# Antibody Fv design against a Mycobacteriales YCII-related domain-containing protein

Target sequence: MALFAVEYTYSDATASARDEHRPKHRAWLGDLVEQGTVRATGPWTDGSGALILVDVADEAAARELMAQDPFAQRDLVDAVRITGWNPVMGVFNS

Starting Fv: VH: QVQLVQSGAEVKKPGASVKVSCKGSGYIFAFRTIHWVRQAPGQRLEWIGEIDPFDGKTKYNQKFKGRVTLTVDISASTAYMELSSLRSEDTAVYYCAREDSFTLGGGLAIWGQGTLVTVSS VL: DVVMTQSPLSLPVTPGEPASISCRSSQSVVDSFGDNYLNWYLQKPGQSPQLLIYGASNRASGVPDRFSGSGSGTDFTLKISRVEAEDVGVYYCMQSLESPLTFGQGTKVEIK

The site is mostly helical and joins two stretches of the target, Glu20 to Glu34 and Pro70 to Asp75. Numbering is sequential along each chain, not by an antibody scheme. Nothing here is measured in a lab: structures and outcomes are both computed. Each mutant is compared with its parent, the best design so far, which it replaces only if it fares better.

## CDR-L1 and CDR-H3

Light-chain F33S swaps an aromatic ring in CDR-L1 for a small hydroxyl side chain. The starting Fv has no reliable placement on the target, so Phe33 has no assignable contacts. Predicted target engagement is reduced relative to the parent. The mutant cannot be placed either, leaving the drop unexplained.

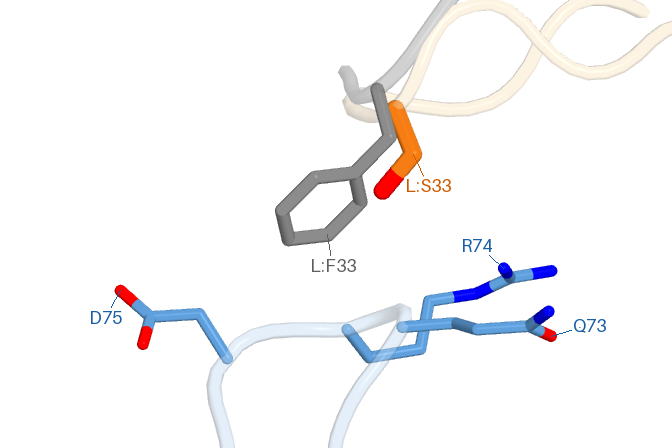
Light-chain F33S with target Gln73, Arg74 and Asp75, showing the old side chain in gray, the new one in orange and target residues in blue. Only one of the repeated predictions is pictured each time, with dashes for its possible hydrogen bonds; the description keeps to bonds found in a majority of the models.

Heavy-chain T103E puts an acid in CDR-H3, replacing a threonine whose contacts are likewise unknown. The mutant is predicted to bind more strongly and becomes the parent. The complex now has a defined pose, with a backbone hydrogen bond between heavy-chain Glu103 and target Lys24. Negative charge may suit the lysine's surroundings, though a backbone bond does not establish this.

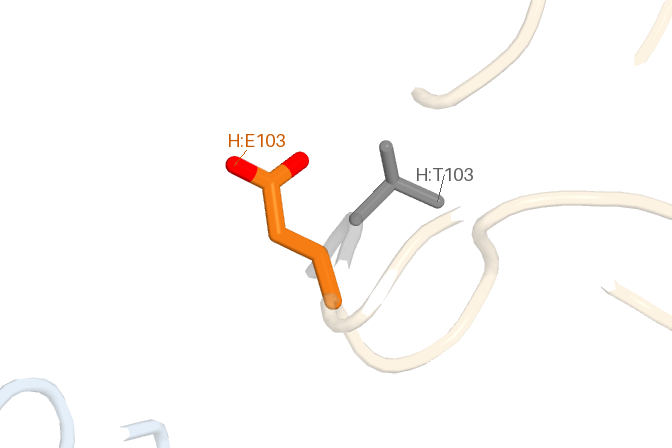
Heavy-chain T103E, with no target residue near enough to draw.

Light-chain F33E replaces a ring that now rests against target Arg74. Basically, it pushes predicted binding sharply downward. No dependable pose remains, suggesting that an opposite charge cannot replace the ring's broad contact with the arginine.

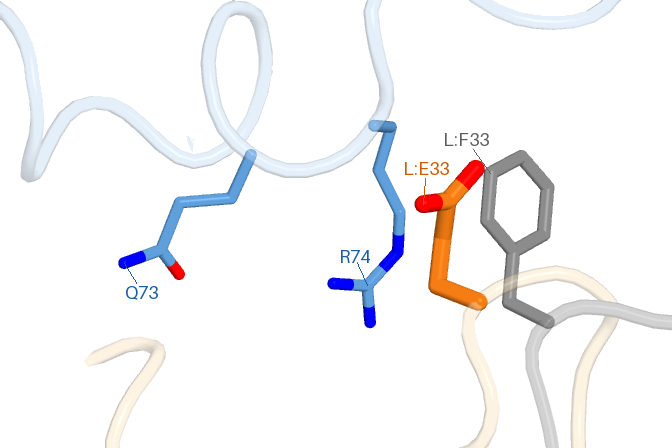
Light-chain F33E with target Gln73 and Arg74.

## The heavy-chain loops along the target helix

Heavy-chain F31L and F102Y come together. In the parent, Phe31 touches target Arg26 and Gly30, while Phe102 lies against target Ala27, Trp28 and Asp31. The modelled mutant may well bind more tightly, and both substitutions are carried forward. Both positions keep their contacts, and Tyr102 adds a hydrogen bond to target Asp31. That bond is a plausible cause, but neither substitution is tested separately.

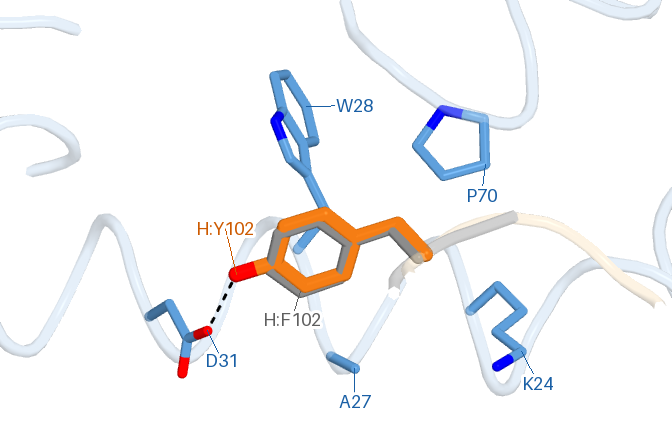
Heavy-chain F102Y with target Ala27, Trp28 and Asp31.

Heavy-chain F54E puts an acid in place of the CDR-H2 ring that meets target Arg26. Computed engagement is greatly reduced, and the Fv loses its defined placement. As with target Arg74, this arginine seems to need a packing surface that glutamate cannot supply.

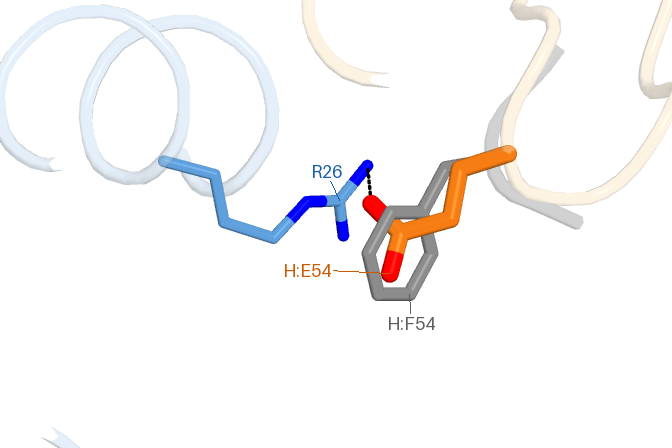
Heavy-chain F54E with target Arg26.

Heavy-chain Y102R and E103R replace the tyrosine contacting target Ala27, Trp28 and Asp31 and the glutamate bonded to target Lys24. The mutant is expected to bind far less strongly than the parent. Its pose is uncertain. Losing the ring, adding positive charge near the lysine, or both could be responsible.

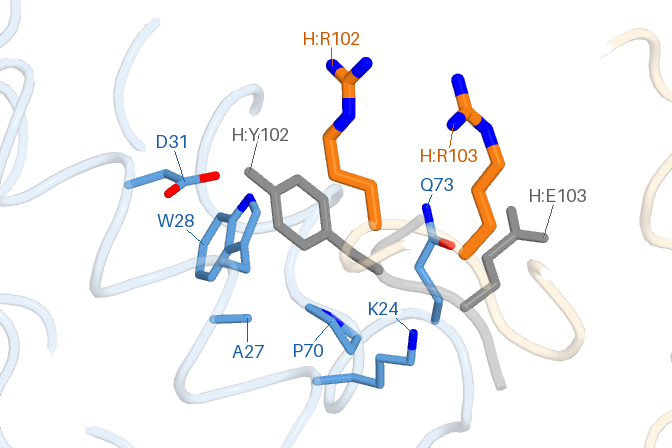
Heavy-chain Y102R and E103R laid onto the parent's pose, with target Lys24, Ala27, Trp28 and Asp31.

## Around target Arg26 and Arg74

Heavy-chain F54E with light-chain F33K changes the rings against target Arg26 and Arg74, respectively. The pair pushes predicted binding steeply downward and leaves no reliable pose. F54E causes a large loss by itself, so the lysine's share is unknown.

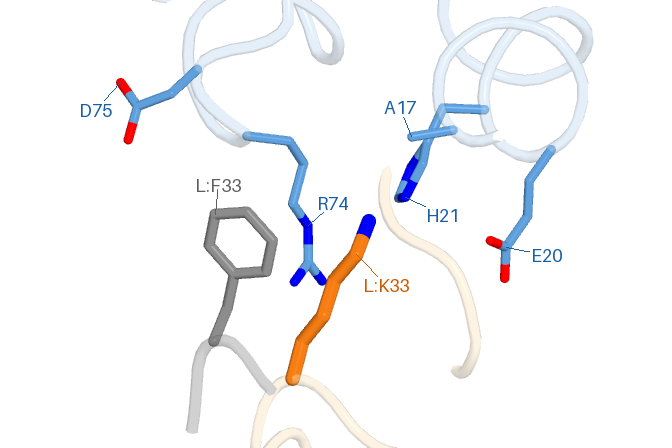
Light-chain F33K with target Glu20, His21, Arg74 and Asp75.

Light-chain F33M exchanges the ring on target Arg74 for a flexible, nonpolar side chain. Taken alone, it may well loosen binding in the modelled complex. Met33 still touches the arginine, so nonpolar bulk seems enough to hold the pose, while a flat ring probably fits the guanidinium group better.

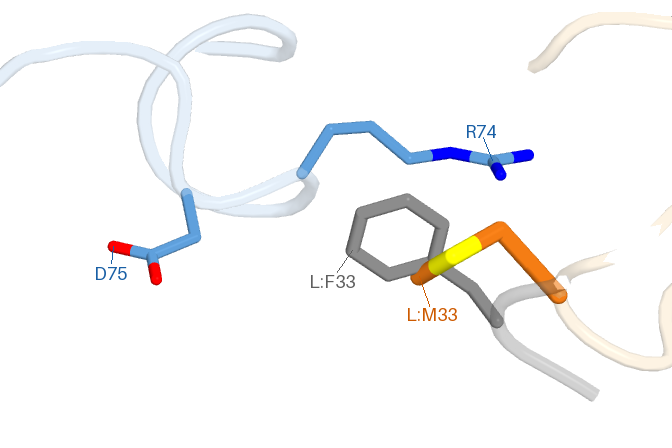
Light-chain F33M with target Arg74 and Asp75.

Light-chain F33W and Y37K alter two partners of target Arg74: Phe33 leans on it and Tyr37 hydrogen-bonds to it. Predicted engagement falls far below the parent's, with no trustworthy placement. Lysine may repel the arginine and tryptophan may be too large, but their effects cannot be separated.

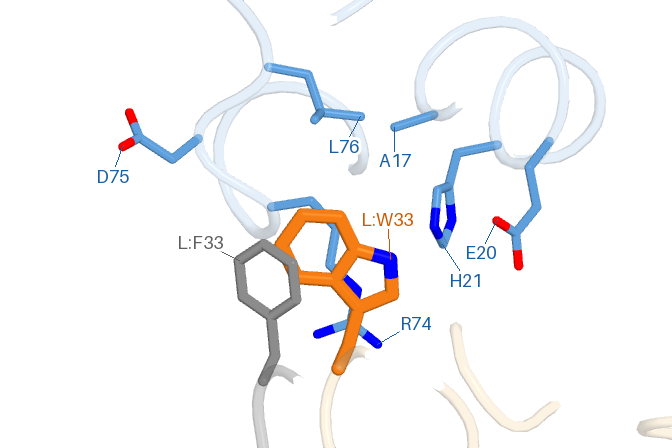
Light-chain F33W with target Glu20, His21, Arg74 and Asp75.

Heavy-chain R32K and F54Y are both conservative substitutions. Arg32 touches target Ala27 and forms a salt bridge with target Asp31, while Phe54 contacts target Arg26. The mutant is predicted to bind less strongly than the parent. These contacts all persist, although heavy-chain Leu104 loses touch with target Glu20. The contacts do not show which substitution is responsible.

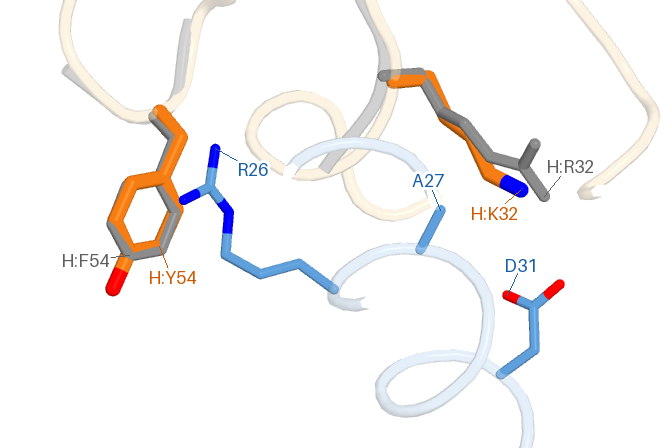
Heavy-chain R32K and F54Y with target Arg26, Ala27 and Asp31.

Heavy-chain D52T removes the CDR-H2 carboxylate that pairs with target Arg26. Basically, this pushes computed binding downward. Thr52 touches target Pro23 instead, heavy-chain Lys57 comes near the like-charged target Arg22, and heavy-chain Leu104 trades target Glu20 for Arg74. The lost salt bridge is the likeliest cost, perhaps compounded by repulsion.

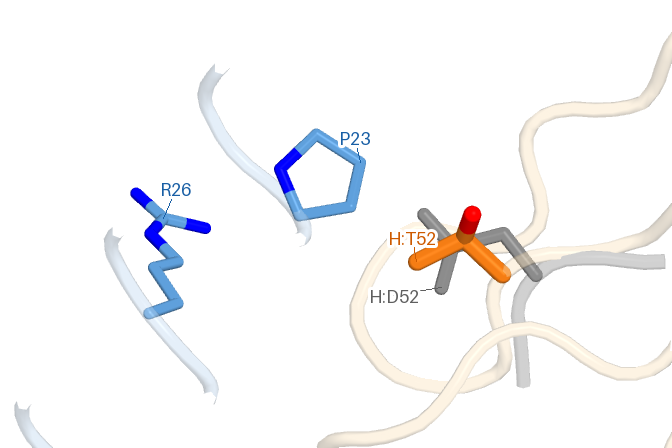
Heavy-chain D52T with target Pro23 and Arg26.

## CDR-H1, CDR-L1 and their neighbours

Heavy-chain L31V and Y102K shorten the leucine on target Arg26 and Gly30 and replace the tyrosine on target Ala27, Trp28 and Asp31. By prediction, this mutant may well bind far less tightly than the parent. It has no settled pose. Both mutants with a basic residue at heavy-chain 102 fare badly, hinting that the ring matters, but each carries a second substitution.

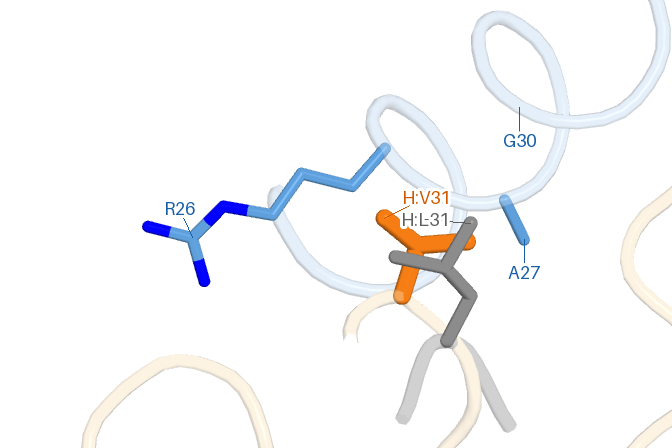
Heavy-chain L31V with target Arg26, Ala27 and Gly30.

Heavy-chain R32N puts a short, neutral amide where arginine reaches target Ala27 and Asp31. Predicted engagement is much reduced, and the Fv cannot be placed reliably. Asparagine probably lacks both the reach for packing and the charge for the salt bridge, two contacts that lysine retains.

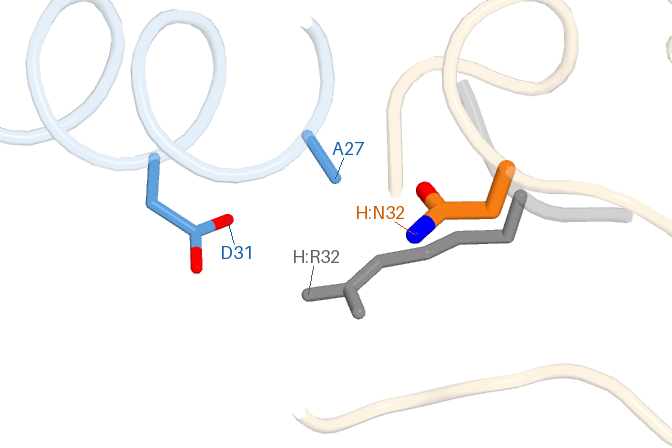
Heavy-chain R32N with target Ala27 and Asp31.

Light-chain D31I exchanges an aspartate salt-bridged to target Arg74 for a branched hydrocarbon. The mutant is expected to bind far more weakly than the parent. No clear pose emerges, suggesting that this charge pair helps anchor CDR-L1.

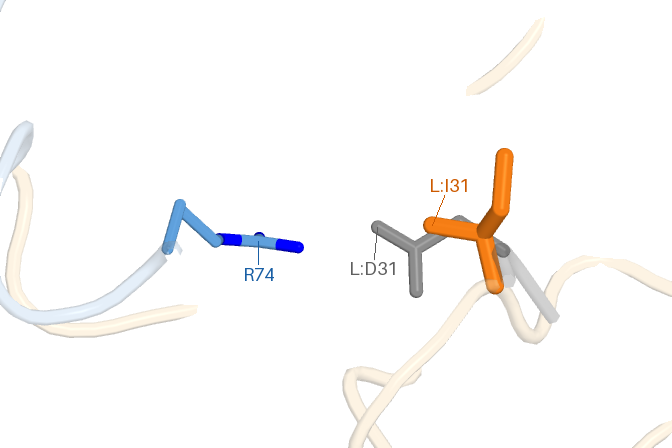
Light-chain D31I laid onto the parent's pose, with target Arg74.

## Around target His21 and Pro23

Heavy-chain L104E introduces an acid where leucine touches target Glu20 and His21. It pushes predicted binding upward, and the mutant becomes the parent. Glu104 hydrogen-bonds to target His21 and lies against both His21 and Arg74. Elsewhere, heavy-chain Leu31 gains contact with target Ala27, and heavy-chain Ser101 loses a backbone hydrogen bond to target Lys24. A carboxylate probably suits the polar space between histidine and arginine better than leucine does.

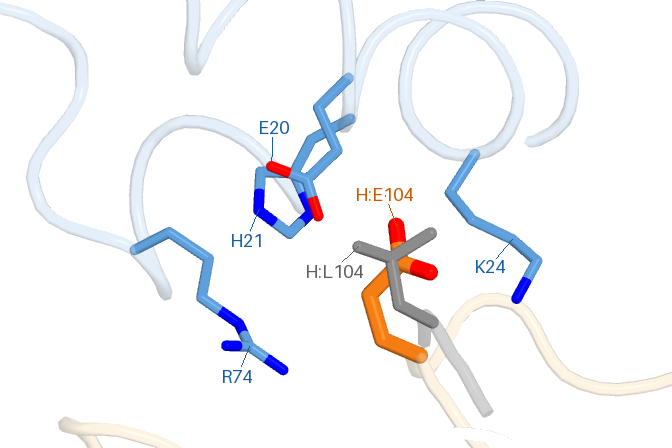
Heavy-chain L104E with target Glu20, His21, Lys24 and Arg74.

Heavy-chain T33I and F54Y change a threonine with no consistent target contact and the ring on target Arg26. The modelled mutant may well bind more tightly than the parent, and both substitutions are kept. Ile33 reaches target Pro23, while Tyr54 stays against Arg26. The new nonpolar contact is a plausible explanation, but T33I is never tested alone, and F54Y appears in both a gain and a loss.

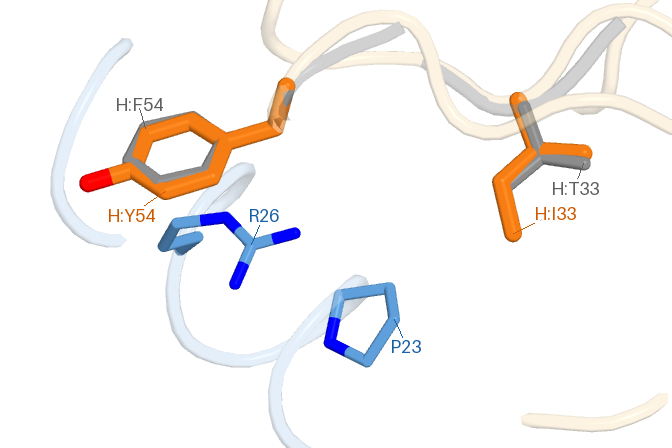
Heavy-chain T33I and F54Y with target Pro23 and Arg26.

## The whole interface

The best design carries heavy-chain F31L, T33I, F54Y, F102Y, T103E and L104E, with the light chain unchanged. Its predicted binding is far better than the starting Fv's, and its interface is modelled with confidence.

Final Fv: VH: QVQLVQSGAEVKKPGASVKVSCKGSGYIFALRIIHWVRQAPGQRLEWIGEIDPYDGKTKYNQKFKGRVTLTVDISASTAYMELSSLRSEDTAVYYCAREDSYEEGGGLAIWGQGTLVTVSS VL: DVVMTQSPLSLPVTPGEPASISCRSSQSVVDSFGDNYLNWYLQKPGQSPQLLIYGASNRASGVPDRFSGSGSGTDFTLKISRVEAEDVGVYYCMQSLESPLTFGQGTKVEIK

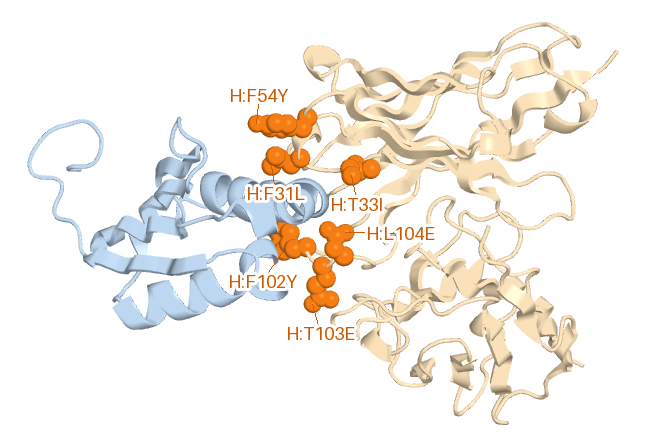
The final complex, with the target in pale blue, the Fv in pale orange and side chains that differ from the start as orange spheres.

The predictions favor giving each of two target arginines both an aromatic ring and acidic partners. Target Arg74 takes light-chain Phe33, salt bridges from light-chain Asp31 and Asp35, and a hydrogen bond from light-chain Tyr37. Target Arg26 takes a ring at heavy-chain 54 and a salt bridge from heavy-chain Asp52.

In CDR-H3, they favor acids (Glu99, Glu103 and Glu104) toward target Lys24 and His21, and Tyr102 against target Ala27, Trp28 and Asp31. In CDR-H1, Ile28, Leu31 and Ile33 supply nonpolar contacts along the helix. The long heavy-chain Arg32 is also worth keeping against target Ala27, although its salt bridge is not evident in the final model.

The predictions argue against replacing the arginine-facing rings with charged residues, removing the acids at heavy-chain 52 or light-chain 31, or shortening heavy-chain 32. On the weaker evidence of double mutants, they also disfavor basic residues at heavy-chain 102 and 103.